# Fitting a helical minibinder to a DUF2147 protein

A surface that mixes hydrophobic and charged side chains poses a chemical problem: a binder must cover nonpolar groups without stripping water from polar groups it cannot pair with. A 65-residue minibinder faced such a surface on the strands and loops of a DUF2147 domain-containing protein from Sphingobacteriaceae. All structures and binding outcomes here were predictions, untested by experiment.

Target sequence: MKYLSILLLFTAISFSGFSQNKDAILGQWVNASGEAHIEIFKKSEKYFGKIVWLKDPKDDKGANKTDIKNPDPDLKSKPIMGLELLRDFVYDDGKWTDGKIYDPKSGKTYSCNITEKSNGQLNIRGYIGISLIGRSEVWKRVK

Starting binder: EEDEIKEMLKQMKLLIRDNPGEDIDDVVEYYVDFYFFFGGGEDEEETKEEMKAFMKAVLEKLLKQ

The predicted pose of the binder on its target:
């Protein structure tokens, strides 16, 4: 009994370090439109995001929505559910940078940076070129 | 915002000038799709197509200068 309590205390302490800061974006988020929930996860020291919930998961014929705008013809039949729209973000000095965001409605991919706001929400900033044109939206944690 | 649209037109003009083989329709589509991706509110295809046509017409005029 005491050993389980001590172990839980050690794991709680371990999560308070520097790695907790870079991992602050892990978990599930609702995008600004409310149309999707995105799960941000880490793989090989990079951060990715996949769709885990859709407001409207079916097309007009009652079939699961697919990635029909994807520029690769071989990928057009893949489902939107589970699609990785965030890719390859690296943590650098308080930001998640050098990432890409994919828009399945247009089939376009844009450069993207993520920052954490003081209230714990995410600022998702897409841009073209070397950040001369950028637009942002806010994602909120699911709960 | 109006300043953002002016900057988009400026960048597209420079991109096409520096890359003469680039398809104007593809460039306009890329920038307009970006604009609406983060734009919130209505993301209707009719509105996007109207903006693409407008920006193409303005861009073609600017390129003839």
């Amino acid at each position: 009994m005491k050993y389980l309590s001590i172990l839980l205390l050690f794991t709680a302490i371990s999560f308070s370090g520097f790695s907790q800061n870079k991992d602050a974006i892990l978990g599930q988020w609702v995008n600004a439109s409310g149309e999707a929930h995105i799960e941000i996860f880490k793989k090989s020291e990079k951060y990715f995001g996949k769709i885990v919930w859709l407001k409207d998961p079916k097309d007009d014929k009652g079939a699961n929505k697919t990635d029909i705008k994807n520029p690769d013809p071989d990928l057009k039949s893949k489902p939107i559910m589970g699609l990785e729209l965030l890719r390859d973000f690296v943590y650098d000095d308080g930001k998640w940078t050098d990432g890409k965001i994919y828009d399945p409605k247009s089939g376009k991919t844009y450069s993207c940076n993520i920052t954490e706001k003081s209230n714990g929400q995410l600022n998702i900033r897409g841009y073209i070129g070397i950040s001369l044109i950028g637009r942002s939206e806010v994602w909120k944690r699911v709960k | 915002e109006e300043d953002e649209i002016k900057e988009m037109l400026k960048q597209m003009k420079l991109l096409i000038r520096d890359n003469p083989g680039e398809d104007i329709d593809d460039v306009v589509e890329y920038y307009v799709d970006f604009y609406f991706f983060f734009g919130g509110g209505e993301d209707e295809e009719e509105t996007k197509e109207e903006m693409k046509a407008f920006m193409k017409a303005v861009l073609e005029k600017l390129l003839k200068q």

Each step modified the parent, meaning the best design so far. Residues numbered above 100 belong to the target, and all replacements were in the binder.

## The surface around target Y110

Step 1 made F37H in the loop after binder helix 2, where phenylalanine lay against target I101, D103 and Y110. Predicted affinity was much lower. Histidine hydrogen-bonded to D103 but left I101 and Y110, suggesting that a polar contact could not repay the lost nonpolar packing.

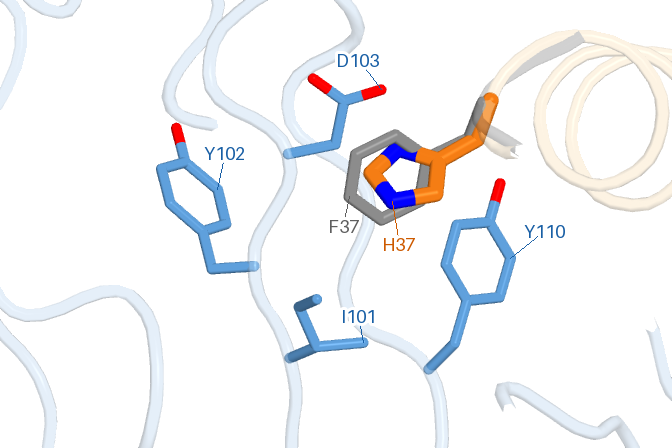
F37H near target I101, D103 and Y110, with the old side chain gray, the new one orange and target residues blue. Dashes in these pictures mark polar contacts in a single prediction; a bond that most other predictions lack is treated as absent in the text.

Step 2 introduced Y30Q in helix 2. The tyrosine rested on target K108, Y110 and I128 and hydrogen-bonded to the T109 backbone, while its own backbone bonded to Y110. The replacement was predicted to diminish binding. Glutamine retained only I128, so losing the hold around Y110 was a likely cause.

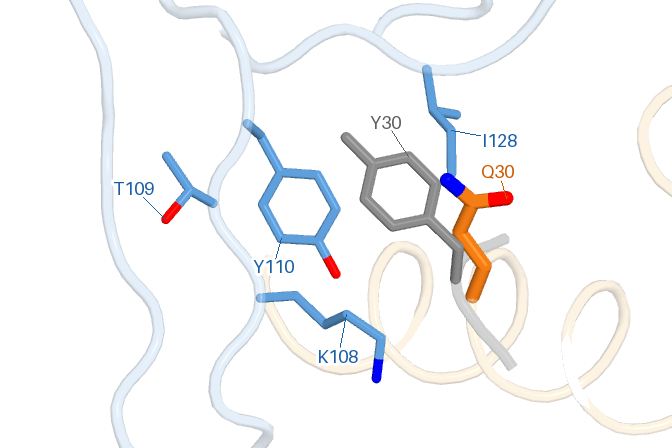
Y30Q beside target K108, T109, Y110 and I128.

Step 3 tried D33H+F37N. Binder D33 touched S106 and formed a salt bridge with K108, while F37 covered I101, D103 and Y110. The pair was predicted to be severely damaging. No reliable binding geometry emerged, leaving the separate effects unknown.

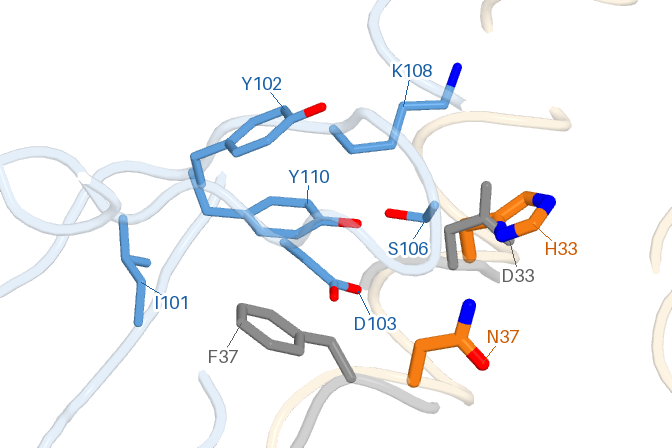
D33H+F37N among target I101, D103, S106, K108 and Y110.

In step 4, E29R+F37Y changed a glutamate salt-bridged to target K108 and the same ring over I101, D103 and Y110. Predicted affinity fell sharply. Tyrosine kept those neighbors, but arginine found no lasting partner. Repulsion from K108, the cost of burying a hydroxyl, or both could have been responsible.

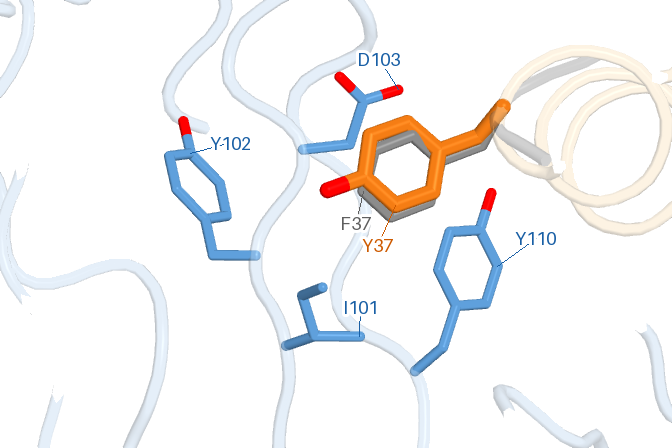
F37Y against target I101, D103 and Y110.

## The target loop from G129 to S131

Step 5 placed Q11D in helix 1, where glutamine leaned on target L132 and I133. This was predicted to boost binding, and the variant became the parent. Aspartate contacted G129, I130 and I133, and hydrogen-bonded to the backbone of I130 and S131 and to the S131 side chain. A carboxylate readily accepts bonds from backbone amides and hydroxyls, which probably outweighed the loss of I133 packing by binder Y31 and F34.

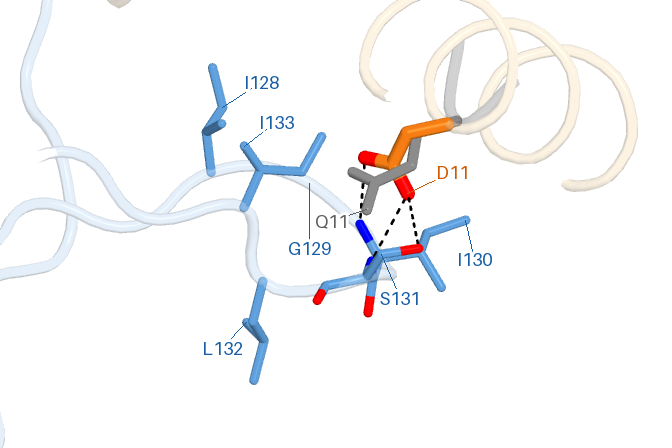
Q11D beside target G129, I130, S131, L132 and I133.

Step 6, D11E, lengthened this partner of I130 and S131 by a methylene group. Predicted affinity was lower. Glutamate made the same hydrogen bonds, so the contacts did not explain the decline, although a more flexible side chain may have cost more to hold still.

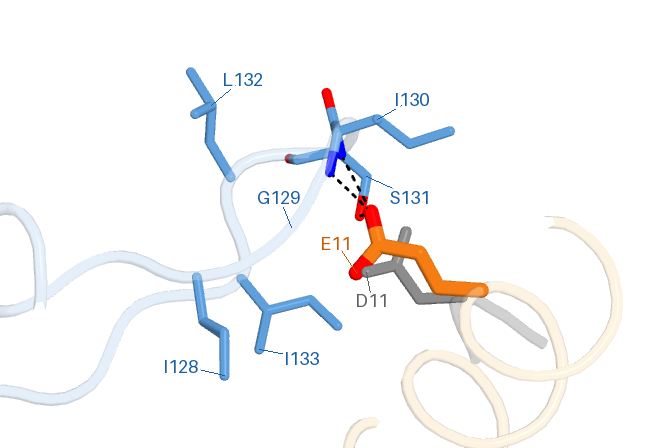
D11E beside target G129, I130, S131 and I133.

## The target strands and their margins

Step 7 combined F34W+F38H. Binder F34 lay across Y110, G126, Y127, I128 and R135, and F38 met G126, R135, S136 and E137. Together the replacements were predicted to diminish binding greatly. Tryptophan traded G126 and Y127 for I133 and G134, while histidine kept only E137, now with a hydrogen bond. Either extra bulk at 34 or reduced packing at 38 may have spoiled the fit.

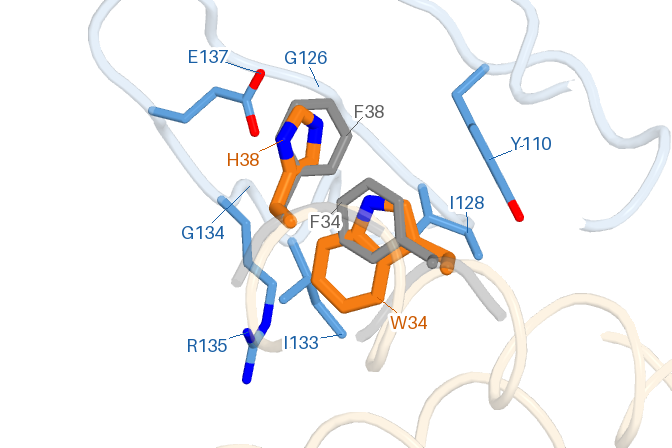
F34W+F38H with target Y110, G126, I128, R135 and E137.

Step 8 brought in Y30I+D33V, replacing the tyrosine on target K108, Y110 and I128 and the aspartate paired with K108. Predicted affinity was far lower, and the binder could not be placed with confidence. These β-branched side chains cannot hydrogen-bond and are not ideal for helices, but neither was tested alone.

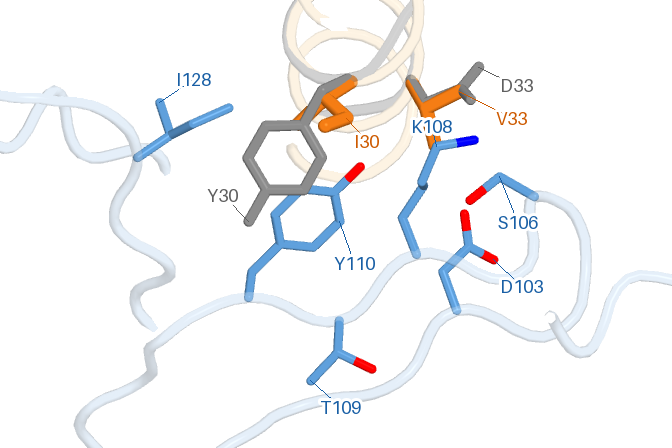
Y30I+D33V, overlaid on the parent's pose, near target S106, K108, Y110 and I128.

Step 9, F34Y+F38Y, added hydroxyls to the rings that shared target G126 and R135. It was predicted to be highly damaging. Y34 hydrogen-bonded to the target backbone at G126, I133 and R135, and Y38 did so at I124 and G126, while binder Y30 lost its backbone bond to Y110. The new bonds may not have repaid the cost of removing the hydroxyls from water.

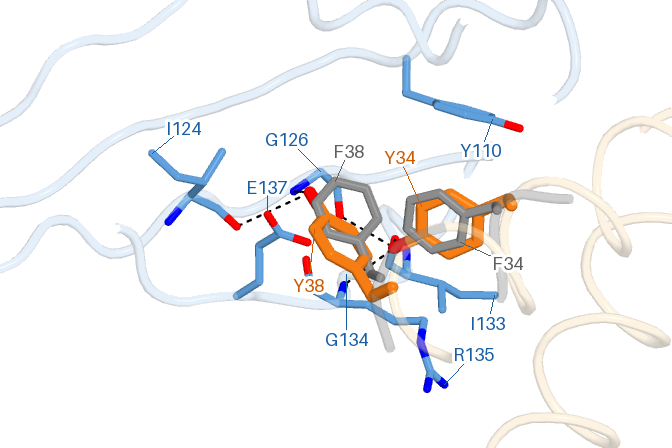
F34Y+F38Y with target Y110, I124, G126, I133 and R135.

In step 10, E7K+F38D altered a helix 1 glutamate touching target I133 and the loop phenylalanine on G126, R135, S136 and E137. Predicted affinity dropped steeply, and the model gave no dependable arrangement of the complex. Putting an acid in place of a ring beside E137 was a plausible cause, though the charge reversal at 7 could have contributed.

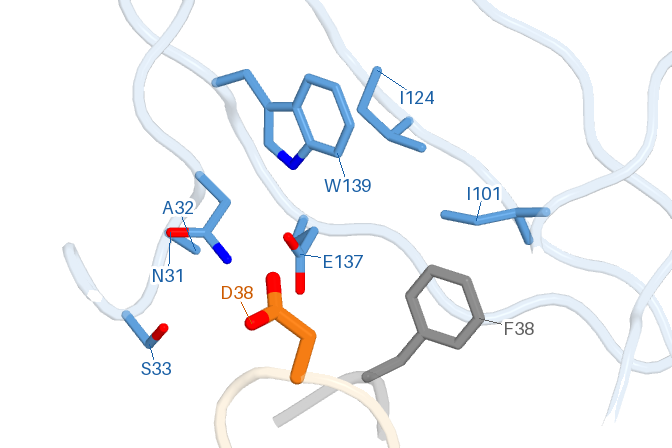
F38D, overlaid on the parent's pose, near target I101, I124, E137 and W139.

Step 11 paired D18K+F37L. Binder D18, in helix 1, only grazed I130, whereas F37 sat on I101, D103 and Y110. The combination was predicted to be advantageous, and both replacements joined D11 in the new parent. Lysine packed against I130, leucine kept D103 and Y110, and binder F34 and F38 gained I133 and I124, respectively, though some packing was lost elsewhere. Position 37 apparently did not need an aromatic ring, but the gain could not be assigned to either replacement alone.

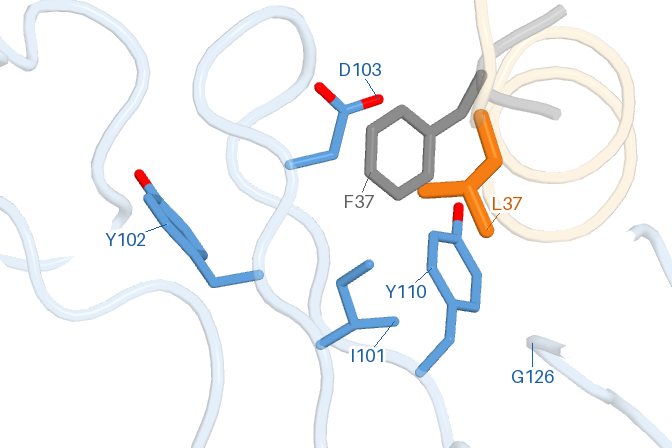
F37L against target I101, D103 and Y110.

## The flanks near target K108, I130 and R135

Step 12 made Y30R, removing the ring that touched target K108, Y110 and I128 and bonded to T109. Predicted affinity was much lower. Arginine merely brushed K108, Y110 and I128, and helix 1 changed its contacts: binder L14 and L15 gained packing, while E4 lost its salt bridge to R135. The binder may have shifted as its hold near Y110 loosened.

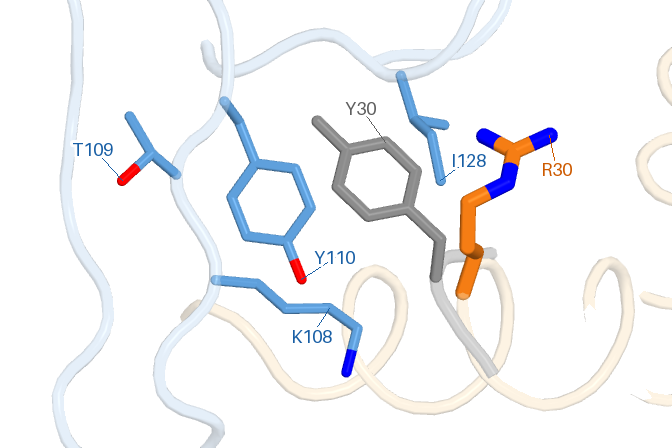
Y30R beside target K108, T109, Y110 and I128.

Step 13, D11L+F38E, replaced the aspartate bonded to target I130 and S131 and the ring now touching I101, I124, R135, S136 and E137. It was predicted to diminish binding severely, and no trustworthy pose resulted. Leucine cannot reproduce the aspartate's hydrogen bonds, and glutamate might repel E137, so either could have been at fault.

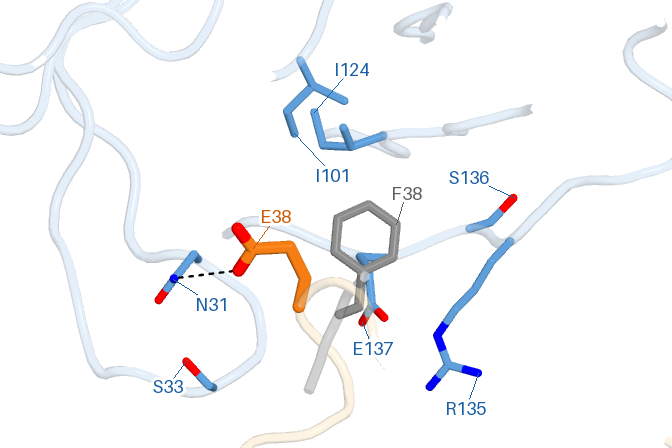
F38E among target I101, I124, R135, S136 and E137.

Step 14 tried Y30R+Y35F, changing the tyrosine over target K108, Y110 and I128 and another helix 2 tyrosine resting on R135. The pair was predicted to be tolerated, without displacing the parent. Here R30 retained both packing and its backbone bond with Y110, and F35 did likewise with R135. Keeping Y110 may explain the contrast with step 12, though why arginine settled differently was unclear.

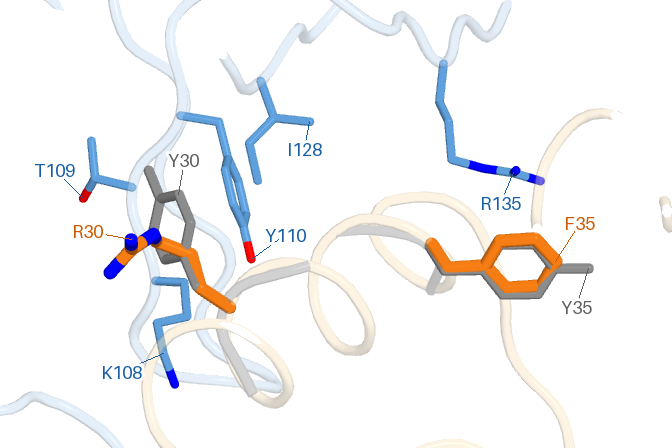
Y30R+Y35F with target K108, Y110, I128 and R135.

In step 15, E29D shortened a helix 2 acid salt-bridged to target K108. Predicted affinity was essentially unchanged, and the parent stayed. Aspartate made no persistent target contact, which suggested that this bridge was dispensable, perhaps because binder D33 also paired with K108.

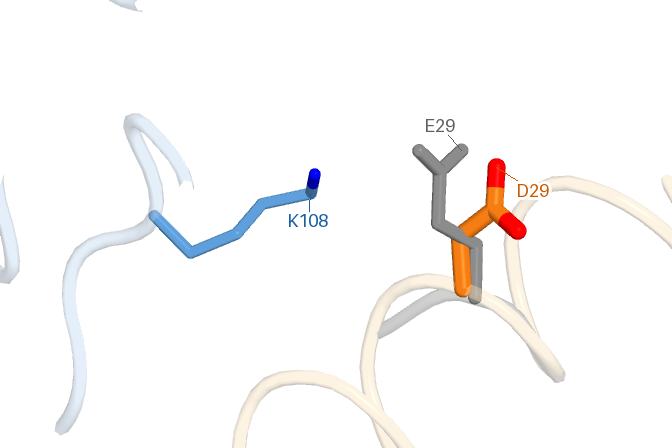
E29D near target K108.

Step 16 introduced D11Y+D33E at the aspartates that engaged the target's I130–S131 backbone and K108, respectively. Predicted affinity was lower. Tyrosine only skimmed I133, and glutamate touched S106 and K108 without a salt bridge. The loss of either polar interaction could have accounted for the decline.

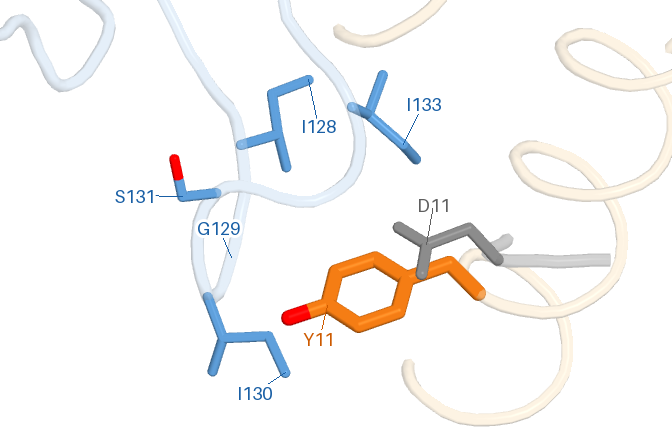
D11Y beside target G129, I130, S131 and I133.

Step 17 combined I16L+Y30R. Binder I16, in helix 1, had no regular target partner, while Y30 lay on K108, Y110 and I128. Predicted affinity stayed about level, and the parent was kept. L16 remained off the interface, while R30 packed on Y110 and I128 and preserved the hydrogen bonds to T109 and Y110. Arginine again seemed acceptable when it held Y110, but the contacts revealed no role for L16.

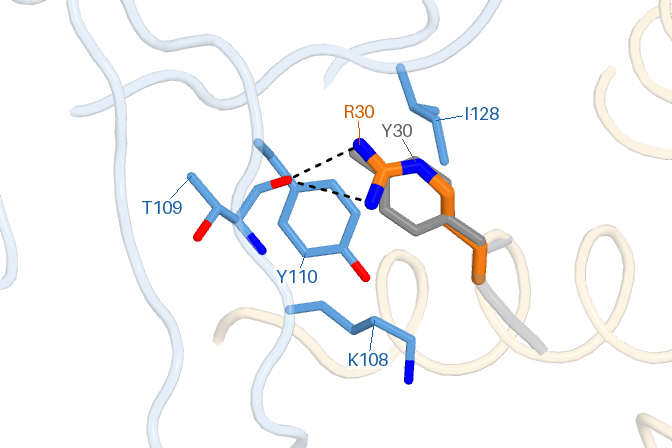
Y30R with target K108, T109, Y110 and I128.

Step 18 isolated Y35F, at the tyrosine whose ring and backbone both engaged target R135. It was predicted to be tolerated but was not carried forward. Phenylalanine preserved both interactions, implying that the hydroxyl added little.

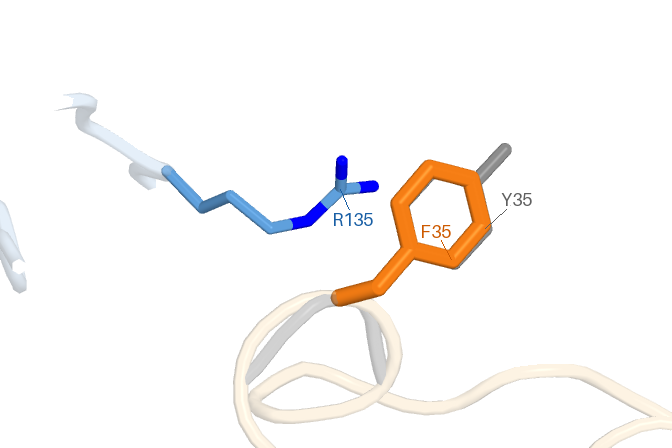
Y35F against target R135.

Step 19 made E44V in helix 3, where glutamate had only glancing contact with target K105. Predicted affinity hardly moved, and the parent was retained. Valine did not engage the target consistently, as might be expected of a peripheral position.

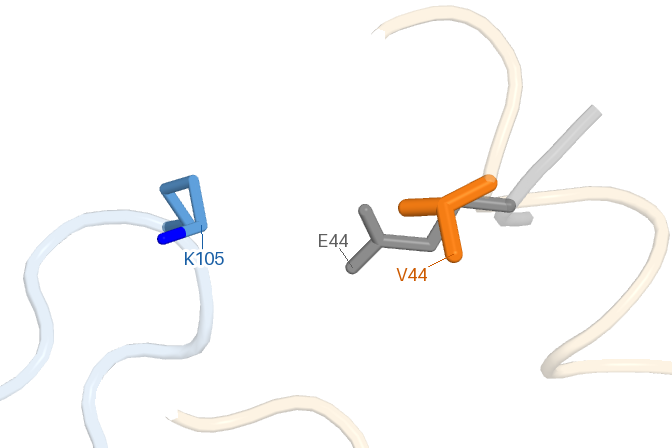
E44V near target K105.

## The interface as a whole

The best design carried Q11D+D18K+F37L. Its predicted affinity was far higher than that of the starting binder, and its interface was modelled with confidence.

Final binder: EEDEIKEMLKDMKLLIRKNPGEDIDDVVEYYVDFYFLFGGGEDEEETKEEMKAFMKAVLEKLLKQ

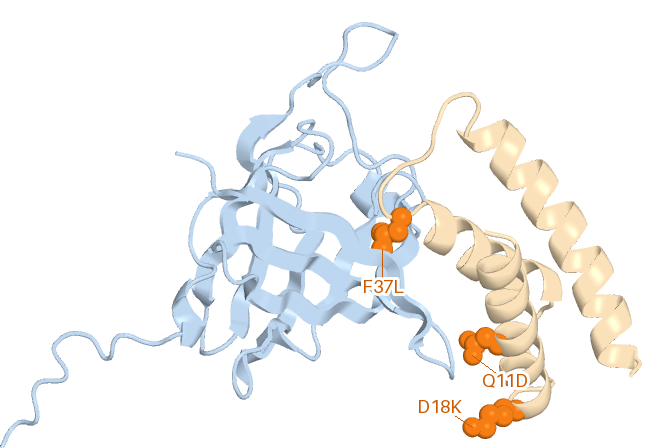
The final complex, with the target pale blue, the binder pale orange and side chains that differ from the start as orange spheres.

The predictions favored a nonpolar center on the target strands, with phenylalanines at binder positions 34 and 38 and leucine or phenylalanine at 37. Leucine was favored together with K18, which reached target I130. Around this center, they favored a short carboxylate at 11 to hydrogen-bond with the I130–S131 loop, tyrosine at 30 to hold T109, Y110 and I128, and probably aspartate at 33 to pair with K108. The salt bridge from 29, the hydroxyl at 35 and the acid at 44 appeared optional.

The predictions argued against lengthening or removing the acid at 11 and against glutamine at 30, where arginine was also unreliable. Every variant that put a polar or charged group at 34, 37 or 38 had much lower predicted affinity, even when it gained hydrogen bonds, although most of that evidence came from paired replacements.